The target was the bacterial addiction module toxin RelE.

Target sequence: MKYKIEITEDVKTDLSWFKAQERKEILTGIKEQLLHEPMKETRNRKKLRDNSVAPWELRLGKYRIFYQVDNDIVTVVVISVGMKKHNILYIRGKEIKI

Starting nanobody, numbered sequentially along the chain: QVQLVESGGGVVQAGGSLRLSCAASGSTSNILQMAWYRQAPGNVRRLVAAINVIRGAINYEDSVRGRFTISRDNAENTVSLQMNSLKPEDTAIYYCNVDYLDGEALEDKDSWGQGTQVTVSS

Here is the predicted structure of the unmutated complex.
Amino acid sequence: MKYKIEITEDVKTDLSWFKAQERKEILTGIKEQLLHEPMKETRNRKKLRDNSVAPWELRLGKYRIFYQVDNDIVTVVVISVGMKKHNILYIRGKEIKI
Amino acid sequence: QVQLVESGGGVVQAGGSLRLSCAASGSTSNILQMAWYRQAPGNVRRLVAAINVIRGAINYEDSVRGRFTISRDNAENTVSLQMNSLKPEDTAIYYCNVDYLDGEALEDKDSWGQGTQVTVSS
Repeated sequence: MKYKIEITEDVKTDLSWFKAQERKEILTGIKEQLLHEPMKETRNRKKLRDNSVAPWELRLGKYRIFYQVDNDIVTVVVISVGMKKHNILYIRGKEIKI
Repeated sequence: QVQLVESGGGVVQAGGSLRLSCAASGSTSNILQMAWYRQAPGNVRRLVAAINVIRGAINYEDSVRGRFTISRDNAENTVSLQMNSLKPEDTAIYYCNVDYLDGEALEDKDSWGQGTQVTVSS
């Protein structure tokens, strides 16, 4: 089953913090990993415990993509995009603790 | 689908000024960055100046810093490059470029203008 993937205006802002080549890598990885089985835990897709960001995390190298899945409408909603540097998560250049 | 129209190129003496303009049309609400590049004969196309449309951050190539000013008009989706204190080494074809997000395809794309010649004579 193929999911629709939606990004928000907040994610557009998150993506503006990356260089064009980095944005291309992130968007390609989102399509490759989340179009199918976005709720199947793998090495790269993790269900997160309760937190202030999102219920799911996709790991693409140093990038972190936080998302939720609405199975009623077969849609993945990307909530935030950040990166890890020295094991610290940054979103829009700010340290975020999950 | 962002279309770009450039204007303002020409021939000027060293020490002179020119103002380039680029108007964007089409799907302009998804533009992330507007920029000017230049290409001298026999060289690769290189960034001159860029403005992040979302955050407003501006970046200049070192050789033009303090002489060139990039600015943007939000209402008309127009980016301009004010070029002062022009030198013969600024001679090039200047290209407008935009990066935009295609939300339907989930792709970061760009568009290029046709280029406008700037010639600085000694």

All structures and outcomes described here were computed predictions rather than measurements.

Relative to the starting nanobody, the CDR1 mutation L32I strengthened the predicted association with the target. Leu32 had rested against Lys12 and Arg23 of RelE, whereas Ile32 kept the contact with Arg23 and exchanged Lys12 for Ser16. The two side chains are equal in size, so the gain probably came from shape, with isoleucine branching closer to the backbone. This design became the running best.

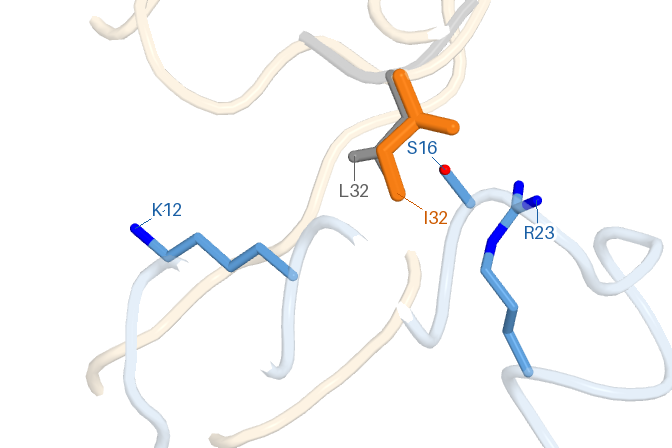
Close-up of L32I, with the old side chain in gray, the new one in orange and target residues Lys12, Ser16 and Arg23 in blue. Here and below, any dashes link polar atoms that lie close in one sampled model; some don't hold up in repeat predictions, and the text doesn't count them.

The CDR3 mutation D99E was predicted to be affinity-enhancing. Both Asp99 and Glu99 formed a salt bridge with the target's Arg23, so the kind of contact was unchanged. The extra methylene of glutamate may have let the carboxylate meet the arginine at a more comfortable distance or angle. D99E was carried forward alongside L32I.

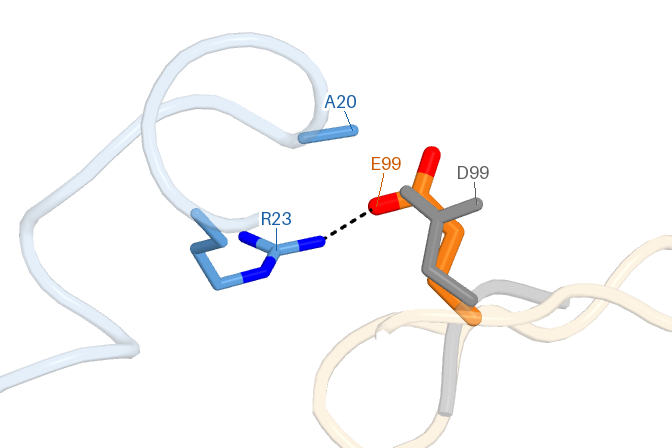
Close-up of D99E with target residues Ala20 and Arg23.

The variant combining I31Q in CDR1 with L106D in CDR3, set against the running best, was modelled as a much weaker binder. Ile31 had only grazed the target's Lys12, and Gln31 found no stable partner. Leu106 had packed against Ile5, Ile7 and Lys31 of RelE, with a backbone hydrogen bond to the lysine, but Asp106 retained only the packing on Lys31. Placing a charge beside two isoleucines was a plausible cause, although the mutations were not tested separately. Neither was kept.

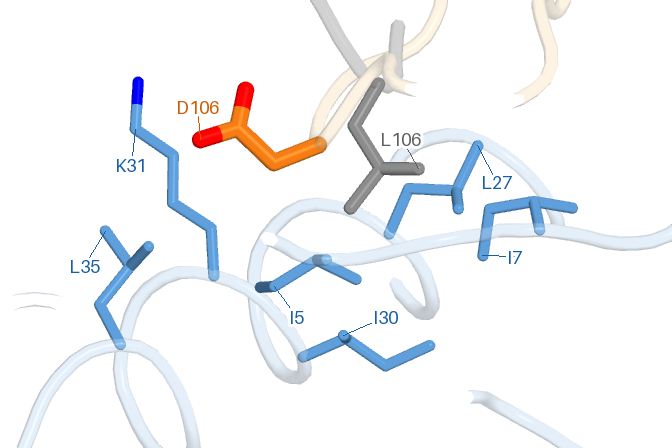
Close-up of L106D with target residues Ile5, Ile7, Leu27, Ile30, Lys31 and Leu35.

Relative to the running best, I54K in CDR2 weakened the computed association. Ile54 had lain against the target's Lys12, Thr13 and Ser16, and Lys54 kept the last two while adding a salt bridge to Glu9. Among other shifts, the binder's Arg55 lost its hydrogen bond to the backbone of RelE's Ser16. The new charge pair apparently did not repay the disturbance around it, and Ile54 was retained.

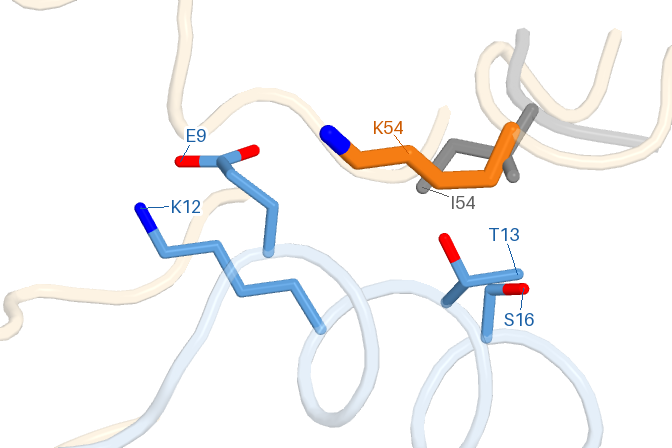
Close-up of I54K with target residues Glu9, Lys12, Thr13 and Ser16.

The CDR3 mutation A105R was predicted to be roughly affinity-neutral. Alanine and arginine made the same backbone hydrogen bond to the target's Lys31, which suggested that the side chain mattered little here. The binder's Glu107 lost its salt bridge to that lysine, while its Asn30 gained a hydrogen bond to RelE's Lys12. The mutation was not adopted.

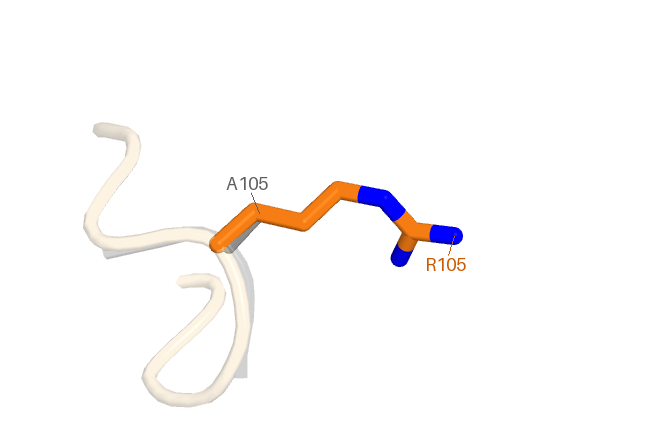
Close-up of A105R, with no target residue near enough to be drawn.

The I31L variant, set against the running best, was modelled as an essentially equivalent binder. Like isoleucine, leucine at this CDR1 position only brushed the target's Lys12. A conservative exchange at the edge of the interface presumably had little to act on, and Ile31 stayed.

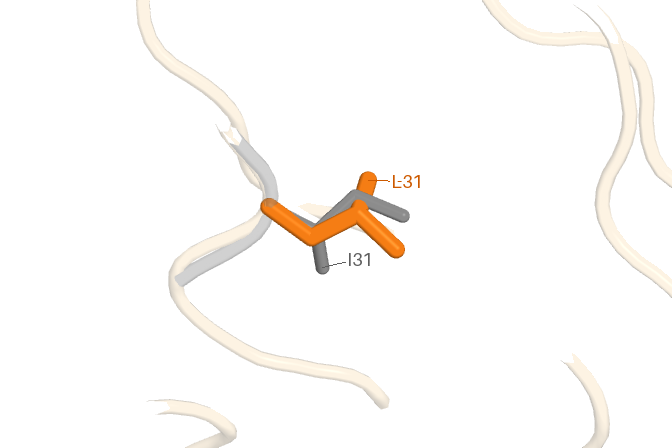
Close-up of I31L, with no target residue within drawing range.

Relative to the running best, L106W greatly weakened the predicted association. The complex could no longer be modelled in a reliable orientation, so no contacts could be assigned to Trp106. The indole ring may have been too large for the place leucine occupied against the target's Ile5, Ile7 and Lys31. The design was set aside.

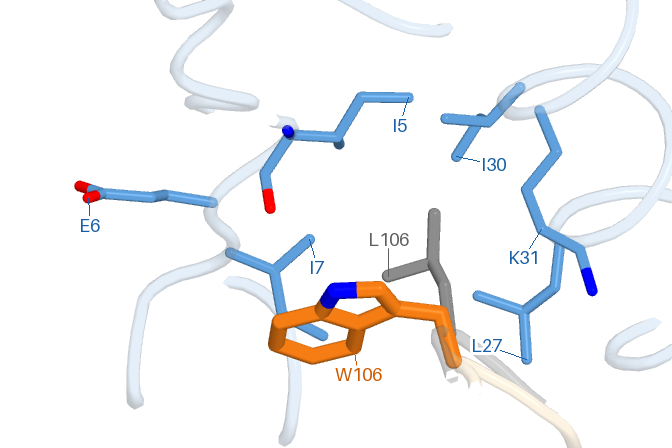
Close-up of L106W with target residues Ile5, Glu6, Ile7, Leu27, Ile30 and Lys31.

The CDR3 mutation D108E was computed to be about affinity-neutral. Asp108 had packed against Arg23 and Lys24 of RelE and formed a salt bridge with the arginine. Glu108 preserved these contacts and also reached the target's Ala20. Lengthening an acid had helped at binder position 99, but here the added reach brought no clear benefit, and the running best was unchanged.

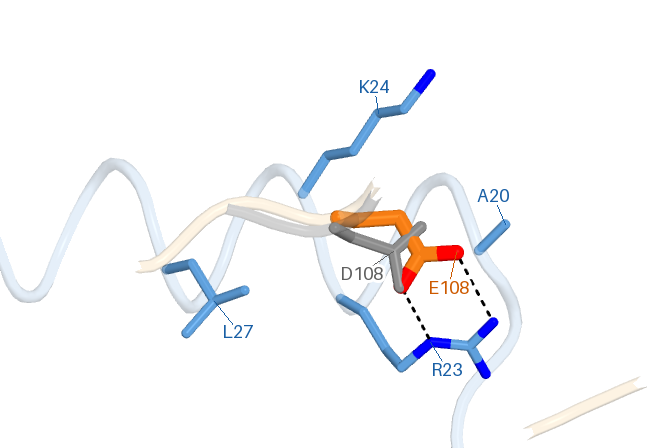
Close-up of D108E with target residues Ala20, Arg23, Lys24 and Leu27.

The variant carrying G103L and D108Q, both in CDR3, was predicted to be a stronger binder than the running best. Gly103 had made no lasting contact, whereas Leu103 packed against the target's Ile7. Gln108 replaced the salt bridge to RelE's Arg23 with a hydrogen bond and lay along Ala20, Arg23 and Lys24. The new hydrophobic contact offered one explanation, but neither mutation was tested alone, so the credit belonged to the pair. Both joined L32I and D99E in the running best.

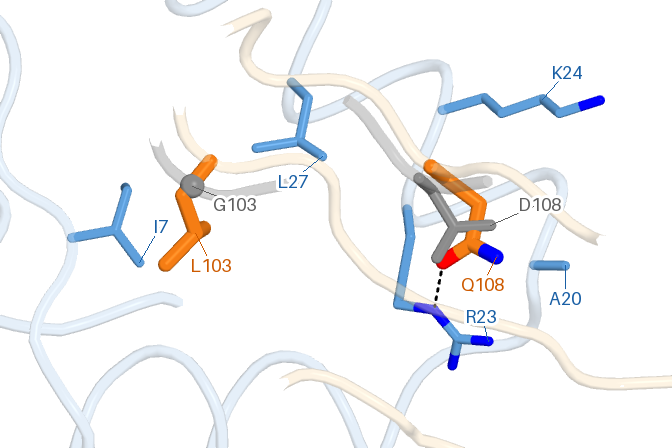
Close-up of G103L and D108Q with target residues Ile7, Ala20, Arg23, Lys24 and Leu27.

Relative to this new running best, Q108Y sharply weakened the modelled association. Tyr108 reached the target's Leu15 and Leu27 but gave up glutamine's hydrogen bond to Arg23 and its contact with Ala20. The binder's Leu103 also parted from RelE's Ile7, suggesting that the ring was accommodated at the expense of the surrounding loop. Gln108 was retained.

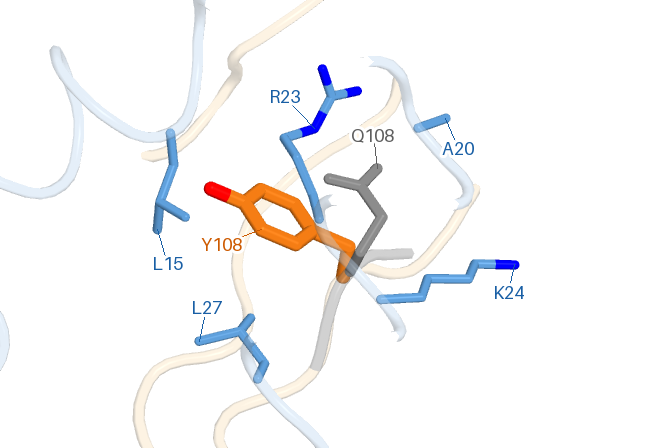
Close-up of Q108Y with target residues Leu15, Ala20, Arg23, Lys24 and Leu27.

The mutation L106T was predicted to be approximately affinity-neutral. Thr106 still packed against the target's Ile5 and Lys31 and touched Leu27 in place of Ile7, although the backbone hydrogen bond to Lys31 disappeared. That bond therefore seemed dispensable, and a compact, uncharged side chain with a methyl group could apparently stand in for leucine. With no gain, Leu106 remained.

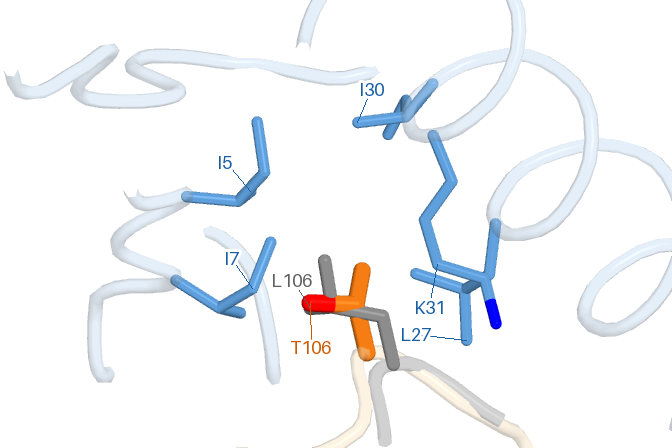
Close-up of L106T with target residues Ile5, Ile7, Leu27, Ile30 and Lys31.

The L106E variant, set against the running best, was computed to be a far weaker binder. Glu106 touched Ile5 and Lys31 of RelE but lost Ile7 and the backbone hydrogen bond. Threonine had tolerated those same losses, so the likelier cost was that of drawing a carboxylate out of water onto a hydrophobic patch. This agreed with the earlier design containing L106D, and the mutation was discarded.

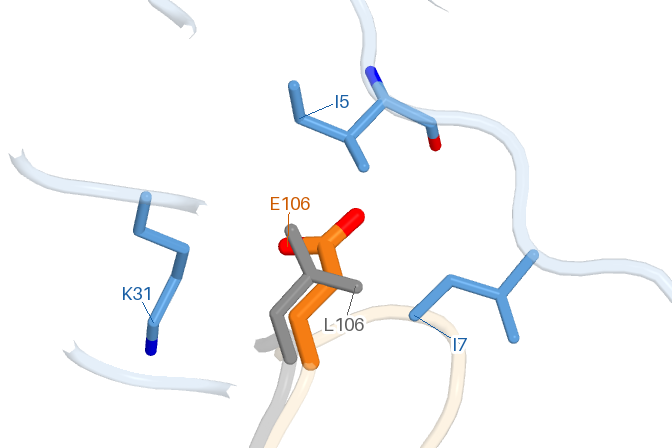
Close-up of L106E with target residues Ile5, Ile7 and Lys31.

Relative to the running best, I32Y in CDR1 greatly weakened the predicted association. Tyr32 kept isoleucine's contacts with the target's Ser16 and Arg23, added Lys12 and Leu15, and formed a hydrogen bond to the Lys12 backbone. These richer contacts did not explain the result, although the ring may have crowded a site better suited to a smaller residue. Ile32 was kept.

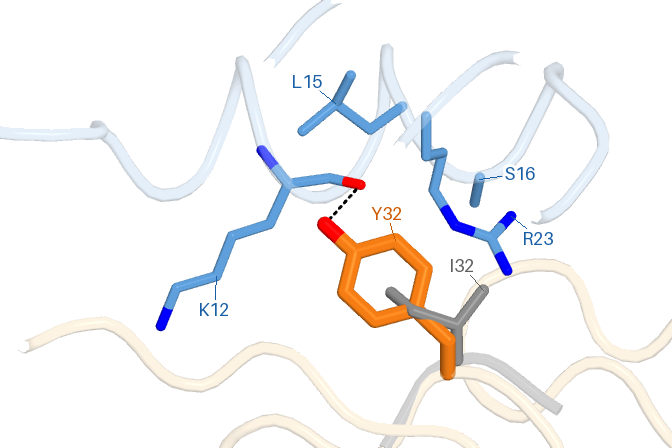
Close-up of I32Y with target residues Lys12, Leu15, Ser16 and Arg23.

The CDR3 mutation L101W was modelled as strongly affinity-reducing. Leu101 had touched only Lys12 of RelE, while Trp101 spread across Lys12, Leu15, Arg23 and Leu27. Meanwhile the binder's Ile32 lost its contacts with the target's Ser16 and Arg23, and the binder's Leu106 lost its backbone hydrogen bond. The indole appeared to gain surface by displacing its neighbours, and it was not carried forward.

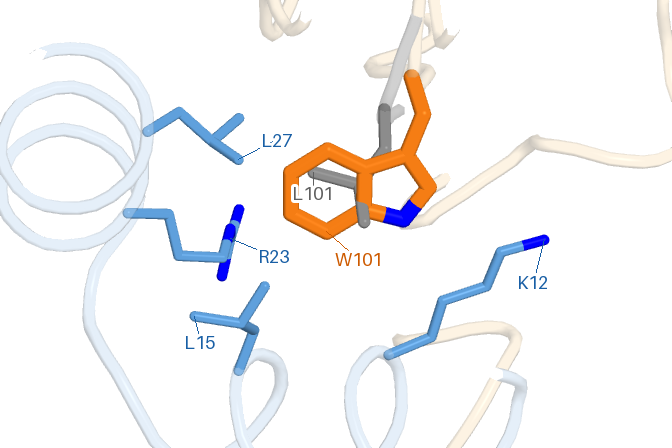
Close-up of L101W with target residues Lys12, Leu15, Arg23 and Leu27.

The E99T variant, set against the running best, was predicted to be a much weaker binder. The short, neutral Thr99 scarcely reached the target's Arg23, and the salt bridge made by Glu99 was gone. Together with D99E, this suggested that the position needed a negative charge and benefited from length in delivering it. Glu99 stayed in place.

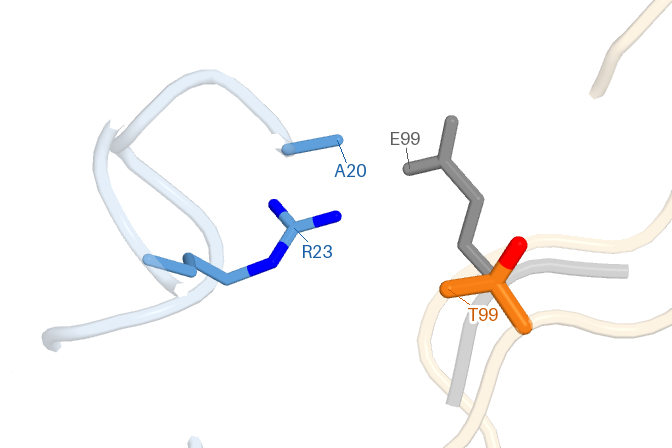
Close-up of E99T with target residues Ala20 and Arg23.

Relative to the running best, I32T markedly weakened the computed association. Whereas Ile32 had packed against Ser16 and Arg23 of RelE, Thr32 kept only a glancing contact with the arginine. Threonine shares the branching of isoleucine but is smaller and more polar, so branching without enough nonpolar volume seemed insufficient. The mutation was dropped.

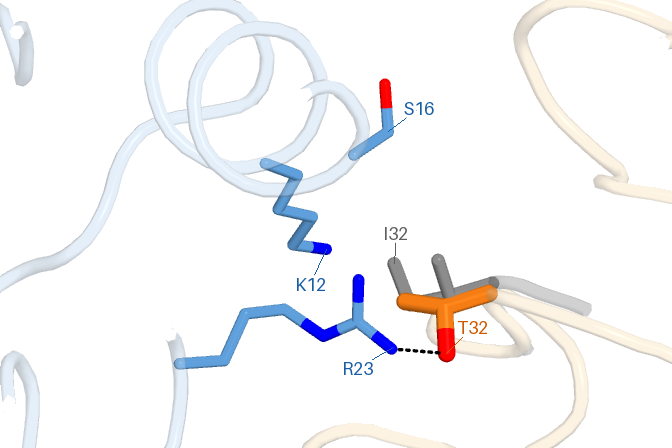
Close-up of I32T with target residues Lys12, Ser16 and Arg23.

The CDR3 pair A105E and Q108F was predicted to be strongly affinity-reducing. Glu105 kept the backbone hydrogen bond to the target's Lys31, while Phe108, like tyrosine before it, reached RelE's Leu15 and Leu27 and lost the hydrogen bond to Arg23. The binder's Ile32 and Leu103 also lost their packing. The resemblance to Q108Y pointed to the ring, although a contribution from A105E could not be excluded. Neither was adopted.

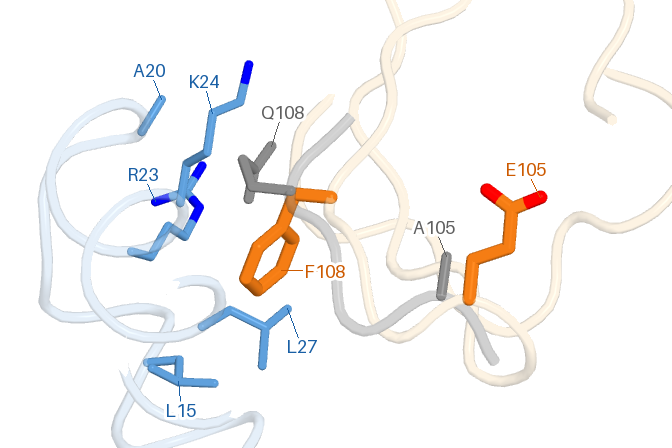
Close-up of A105E and Q108F with target residues Leu15, Ala20, Arg23, Lys24 and Leu27.

The best design overall carried L32I, D99E, G103L and D108Q. It was predicted to bind far better than the starting nanobody, and its interface was modelled with confidence.

Final sequence: QVQLVESGGGVVQAGGSLRLSCAASGSTSNIIQMAWYRQAPGNVRRLVAAINVIRGAINYEDSVRGRFTISRDNAENTVSLQMNSLKPEDTAIYYCNVEYLDLEALEQKDSWGQGTQVTVSS

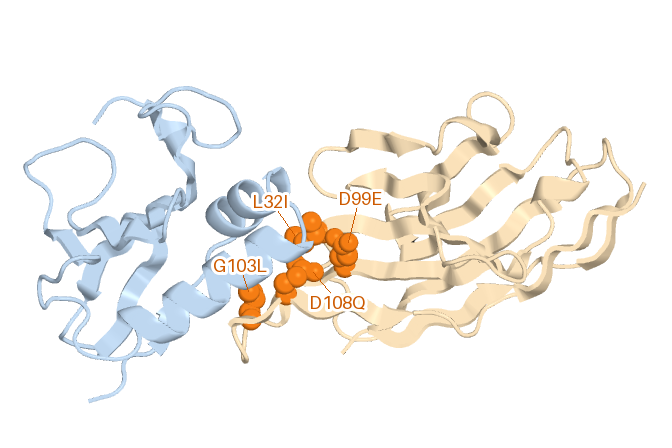
The whole final complex, with the target in pale blue, the binder in pale orange and the side chains that differ from the start as orange spheres.

Taken together, the predictions favored a binder that surrounded RelE's Arg23 with complementary side chains: a long acid at position 99, a medium-sized aliphatic residue at 32, preferably isoleucine, and a polar residue able to bond with the arginine at 108. On the hydrophobic patch formed by the target's Ile5 and Ile7, they favored an uncharged residue of modest size at binder position 106, either leucine or threonine, supported by Leu103, whose benefit was seen only together with Gln108. In CDR2, isoleucine was preferred to lysine at 54, flanked by Asn52 and Arg55, which both bonded to the backbone of the target's Ser16. Binder positions 31 and 105 tolerated the single mutations tried.

The predictions disfavored aromatic rings at binder positions 32, 101, 106 and 108, an acid at 106, and threonine at 32 or 99. Several of the rings touched more of the target while neighbouring residues lost their hold, so the modelled interface appeared to reward side chains that fitted their own site and left the surrounding contacts intact.